The binder covered a surface on the ferredoxin-like fold domain of a large ribosomal subunit protein, uL30-like, from an unclassified Candidatus Nanohaloarchaea. This surface comprised an acidic helix, a short strand with its neighbouring loops, and the helix and tail that end the chain.

Target sequence: MIVAVQIRGRVDARDKAKKALDHLGLQNRNQAVLLEDNNAIRGQLSVAKDYITYGTVDEETVENLEEASDTSLETGETVNLSPPSGGFKDTRQQVGQGGSLGERNNMDGLVNKMV

The binder was a nanobody (VHH) of 113 residues, with this starting sequence: DVQLVESGGGLVQPGGSLRLSCAASESTFSKRLMAWYRQGPGEQRELVAVIFRKGNTYYADSVKGRFTISRDNAKNMVYLLMSNLRPEDTAVYYCNRNSYGPWGQGTQVTVSS

Both chains are numbered sequentially, without an antibody numbering scheme. Nothing was measured in a laboratory: all structures were computed, and each effect was judged from the modelled interface. Each variant was built on, and compared with, the best design so far, called the template. The starting design had no reliable modelled placement on the target.

## Variant 1: N56S

The prediction was that N56S may render the binder more potent at binding the target than the starting design. The complex now took a defined arrangement, with S56 in CDR2 hydrogen-bonded to target E60. A short hydroxyl side chain may suit this carboxylate better than a longer amide, although the asparagine's contacts were unknown. S56 was carried forward in the new template.

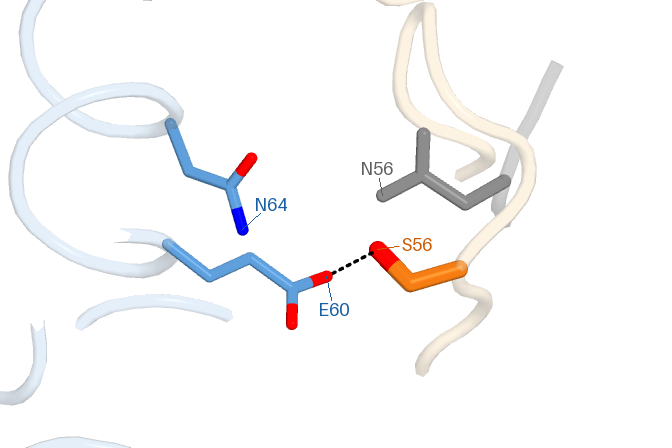
N56S beside target E60 and N64, with the old side chain gray, the new one orange and target residues blue. Each close-up shows one of several predicted models, with close polar atoms joined by dashes; only those that persist from model to model count as bonds in the text.

## Variant 2: S99F

With S99F, binding was predicted to be far poorer. Binder S99, in CDR3, had formed a hydrogen bond with target S82, whereas the variant could not be placed reliably. Phenylalanine brought bulk without any side-chain donor or acceptor, which may have been a poor exchange beside a polar loop.

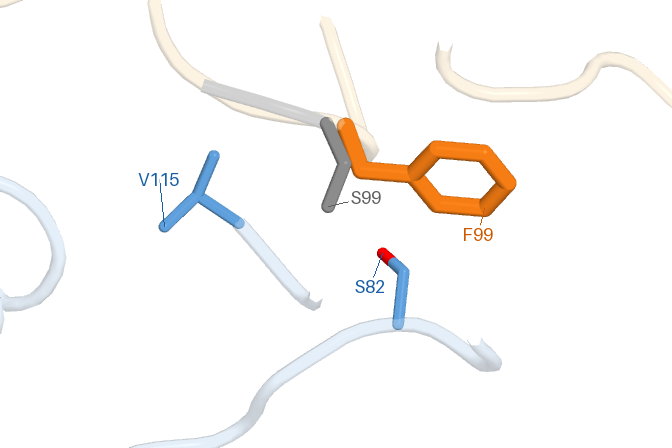
S99F laid onto the earlier design's pose, with target S82 and V115.

## Variant 3: L33A

L33A weakened predicted binding. Binder L33, in CDR1, had lain against target E67, A68 and V115, its backbone hydrogen-bonded to E67. Alanine kept that bond and the E67 contact but no longer reached A68 or V115. A new hydrogen bond from binder N98 to the backbone of target A68 apparently did not make up for the lost nonpolar contact.

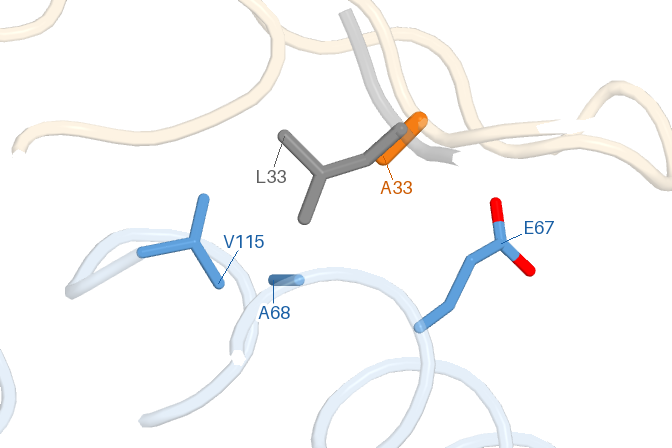
L33A with target E67, A68 and V115.

## Variant 4: K54R

K54R was predicted to leave the binder less potent than the template. Binder K54, in CDR2, had formed a salt bridge with target E63, and with arginine no dependable arrangement emerged. Since the charge was conserved, the reach or shape of the side chain probably mattered: a broad, flat guanidinium group may not fit where a compact ammonium group did.

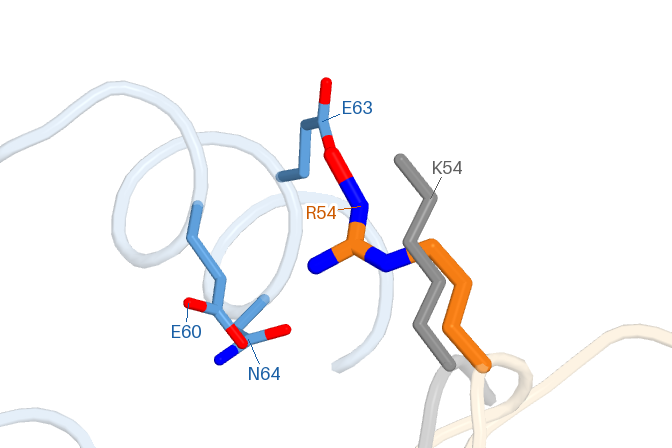
K54R with target E60, E63 and N64.

## Variant 5: Y58N

When Y58N was made, the expected binding was much poorer. Binder Y58, in CDR2, had both rested against target N112 and hydrogen-bonded to it. The variant's position on the target was uncertain. Asparagine can form hydrogen bonds too, but it presumably lacked the reach and broad surface of the tyrosine ring.

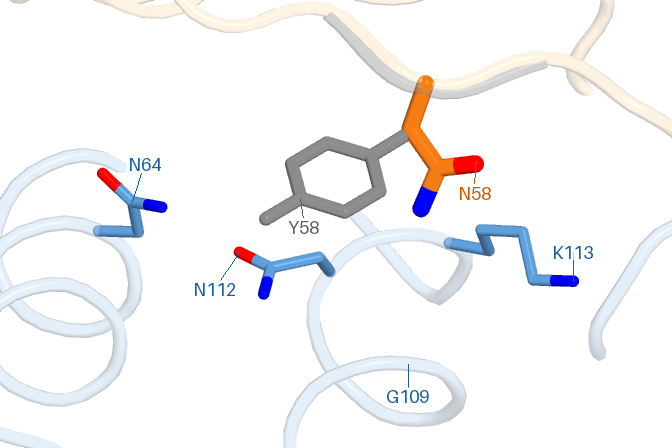
Y58N laid onto the earlier design's pose, with target N64, G109, N112 and K113.

## Variant 6: R32K/F52R

R32K/F52R greatly weakened modelled binding. In the template, R32 in CDR1 formed a salt bridge with target D70, and F52 in CDR2 sat against target N64, E67, N112 and V115. The variant had no settled placement. Exchanging a ring that bridged two target segments for a flexible, charged chain was a plausible cause, but the effects of the two substitutions could not be separated.

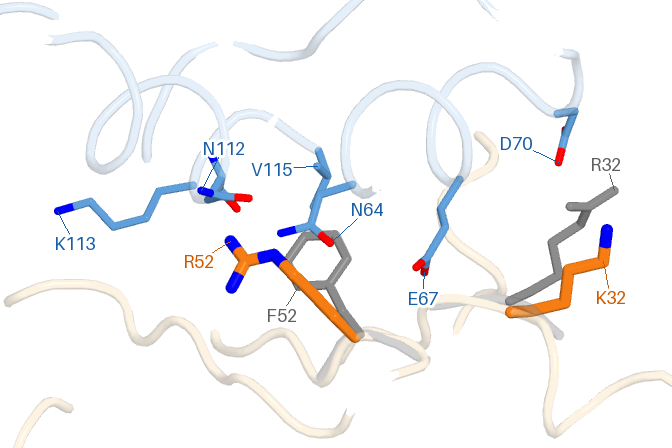
R32K/F52R laid onto the earlier design's pose, with target N64, E67, D70, N112, K113 and V115.

## Variant 7: Y58F

The computation suggested that Y58F may make the binder less potent, and it yielded no reliable complex. Phenylalanine retained the ring that had met target N112 but lacked the hydroxyl for hydrogen bonding. The penalty was smaller than with Y58N, suggesting that ring and hydroxyl both contributed.

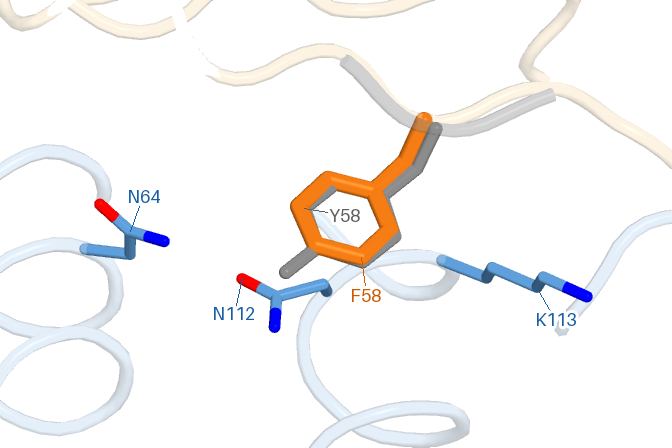
Y58F with target N64, N112 and K113.

## Variant 8: R97K

With R97K, binding was predicted to be comparable to the template's. Binder R97, in CDR3, had formed a salt bridge with target D70, whereas lysine made no persistent target contact. Elsewhere, binder E46 came to rest against target S85, and binder L33 lost touch with target V115. The salt bridge thus appeared dispensable, or its loss was offset. The template kept R97.

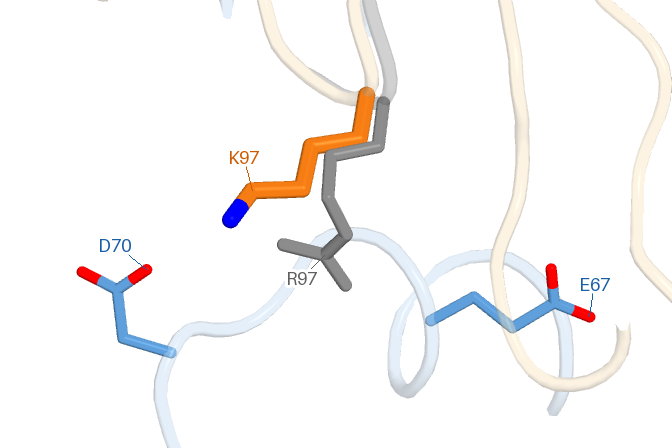
R97K with target E67 and D70.

## Variant 9: S56R

S56R sharply weakened predicted binding. The serine had hydrogen-bonded to target E60, and although arginine could in principle pair with that glutamate, the variant found no clear placement. Charge complementarity was apparently not enough at a position that seemed to favor a short side chain.

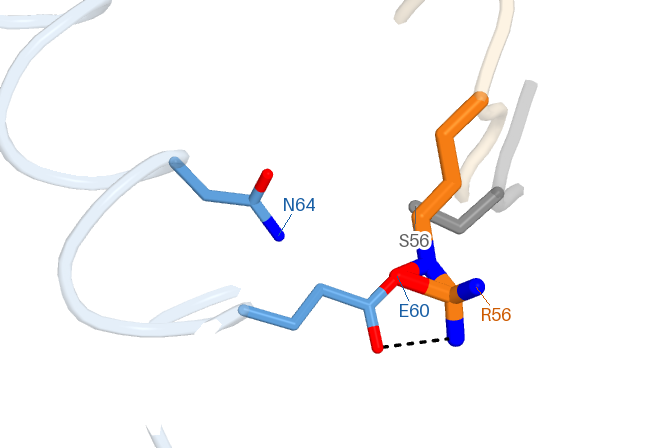
S56R with target E60 and N64.

## Variant 10: S56W

S56W was predicted to render the binder far less potent. A large indole replaced the hydroxyl that had engaged target E60, and the arrangement of the complex became uncertain. Serine had now outperformed asparagine, arginine and tryptophan, consistent with limited room beside the target's acidic helix.

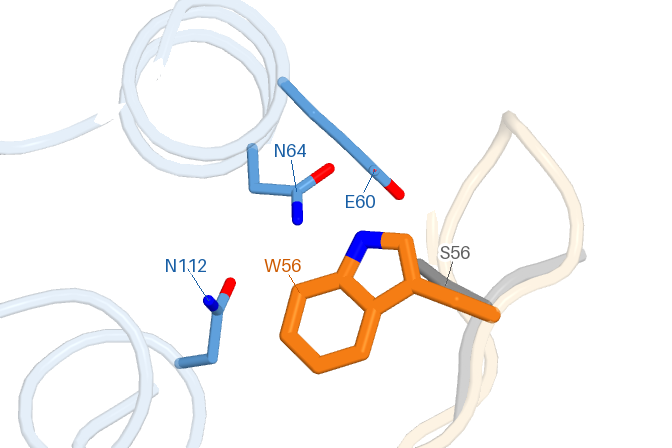
S56W laid onto the earlier design's pose, with target E60, N64 and N112.

## Variant 11: L33R/Y58N

When L33R/Y58N was introduced, computed binding was far poorer, with no dependable placement. Arginine put a charge where leucine had met target A68 and V115, and asparagine removed the ring next to target N112. Because Y58N had been very damaging alone, the result said little about L33R.

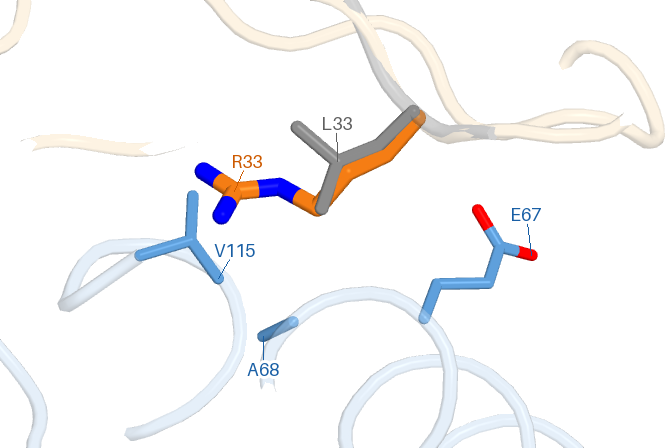
L33R laid onto the earlier design's pose, with target E67, A68 and V115.

## Variant 12: R53Y/Y59H

R53Y/Y59H, both in CDR2, greatly weakened predicted binding. Binder R53 had held target E67 through a salt bridge and a hydrogen bond from its own backbone, while binder Y59 had only grazed target K113. The variant could not be positioned with confidence, so the contacts did not reveal which substitution was responsible.

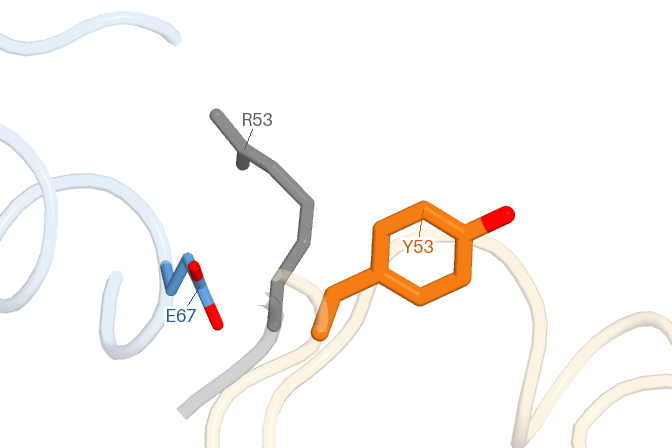
R53Y with target E67.

## Variant 13: R53S/Y58L

R53S/Y58L was expected to leave the binder much less potent, and no reliable complex was obtained. Serine could not form a salt bridge with target E67, and leucine offered target N112 neither an aromatic ring nor a hydroxyl. The earlier results at position 58 made Y58L a likely contributor, although this pair did not isolate it.

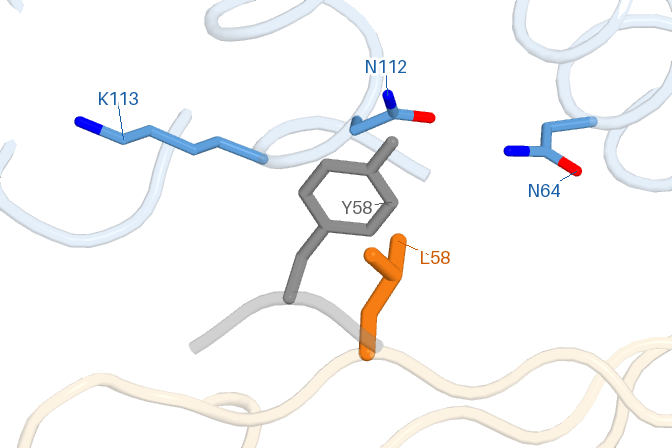
Y58L with target N64, N112 and K113.

## Variant 14: F52V/Y59F

With F52V/Y59F, binding was predicted to be much poorer, and the binder's placement was unresolved. Valine was probably too short to span target N64, E67, N112 and V115 as phenylalanine had. Y59F removed only a hydroxyl from a residue at the margin of the interface, so F52V was the likelier, though unproven, cause.

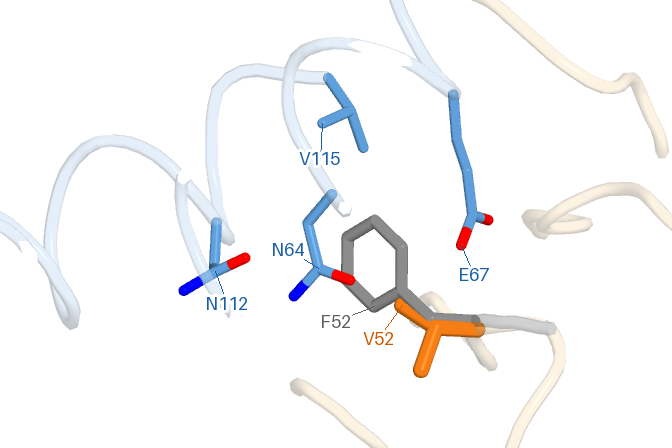
F52V laid onto the earlier design's pose, with target N64, E67, N112 and V115.

## Variant 15: L33F/R53S

L33F/R53S strengthened predicted binding. Binder F33 preserved the leucine's backbone hydrogen bond to target E67 and its contacts with E67, A68 and V115. Binder S53 kept its own backbone bond to E67 and replaced the salt bridge with a further hydrogen bond.

Elsewhere, binder R32 gained a hydrogen bond to the backbone of target E67. Binder R32 and R97 both lost their salt bridges to target D70, and binder L47 lost contact with target V115. The larger ring may have filled the nonpolar patch more fully, or serine may have fitted more closely against the helix, but neither could be credited alone. Both substitutions entered the template.

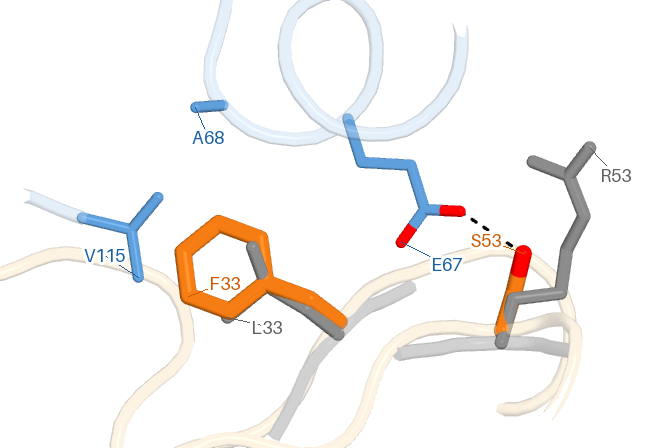
L33F/R53S with target E67, A68 and V115.

## Variant 16: F52Y

The prediction was that F52Y may render the binder far less potent than the new template. Adding a single hydroxyl left the complex without a well-defined arrangement. The phenylalanine had been surrounded by target N64, E67, N112 and V115, where an extra polar group may have lacked room or a suitably placed partner.

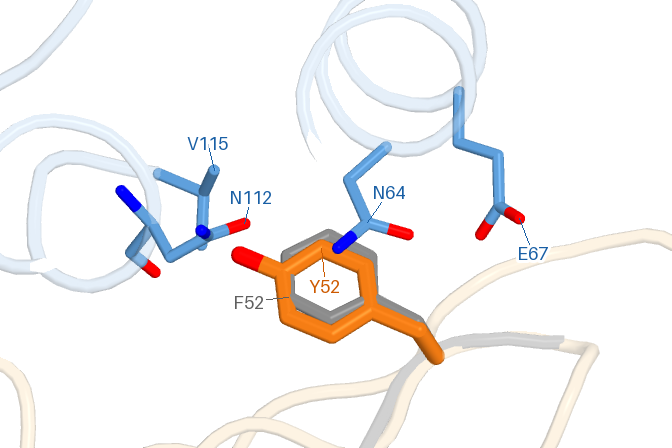
F52Y laid onto the earlier design's pose, with target N64, E67, N112 and V115.

## Variant 17: S99H

When S99H was made, modelled binding was better. In place of the serine's hydrogen bond to target S82, histidine bonded to the backbone of target N80 and lay against L81, S82 and V115. There was evidently room for a ring, and the contrast with S99F suggested that it needed to be compact or able to form hydrogen bonds. H99 joined the template.

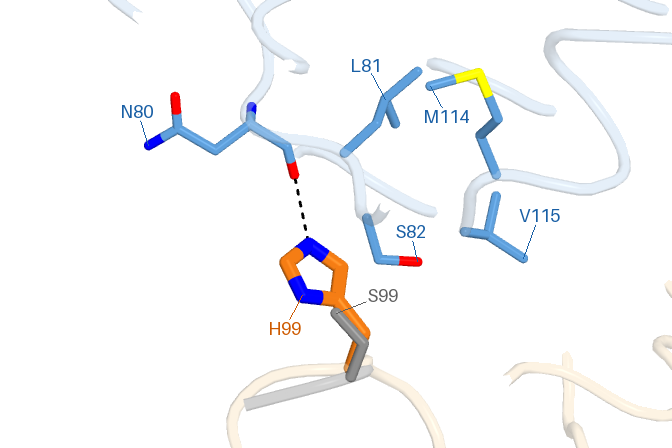
S99H with target N80, L81, S82, M114 and V115.

## Variant 18: F52M

F52M greatly weakened computed binding and left the binder's position uncertain. Methionine preserved nonpolar character, but its flexible chain probably could not reproduce the flat surface that phenylalanine presented to target N64, E67, N112 and V115. Together with F52Y, this pointed to a strict preference of shape.

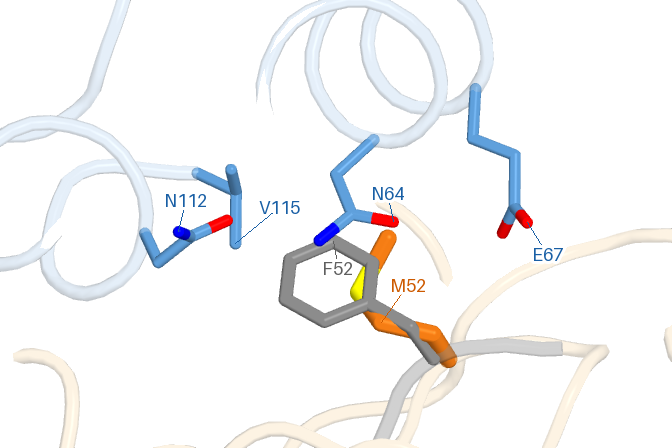
F52M with target N64, E67, N112 and V115.

## The design and its target

The best design was variant 17, which carried L33F, R53S, N56S and S99H. Its predicted binding was far better than that of the starting design, although its modelled interface was only moderately confident.

Final sequence: DVQLVESGGGLVQPGGSLRLSCAASESTFSKRFMAWYRQGPGEQRELVAVIFSKGSTYYADSVKGRFTISRDNAKNMVYLLMSNLRPEDTAVYYCNRNHYGPWGQGTQVTVSS

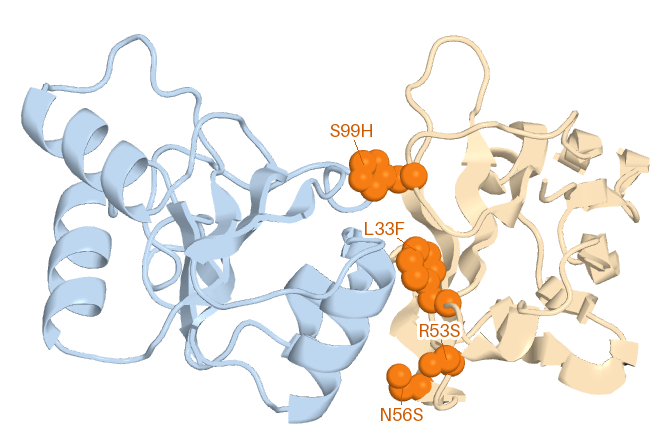
The whole final complex, with the target pale blue, the binder pale orange and the side chains that differ from the start as orange spheres.

The predictions favored a nonpolar cluster around the target's terminal V115, formed by binder F33, F52 and H99 together with Y37 and V50. Position 52 accepted only phenylalanine among the residues tried, and position 33 did better with a large nonpolar side chain than with alanine. Position 99 favored a ring that could also hydrogen-bond to the target backbone, and position 58 favored tyrosine, with both ring and hydroxyl available to target N112.

Along the acidic helix, the predictions favored polar groups of the appropriate length: serine at 56 for target E60, lysine at 54 for E63 and, in combination with F33, serine at 53 for E67. In the final model, binder R32 again formed a salt bridge with target D70, which also hydrogen-bonded to binder Y100. Framework residues E46, L47 and D61 added contacts with target S85 or K113, but were never varied.

The changes to avoid, on these predictions, were bulk at 56, arginine at 54, alanine at 33, phenylalanine at 99 and replacement of F52 or Y58, even by close relatives. Acidic as the surface was, it appeared to reward fit more than added positive charge.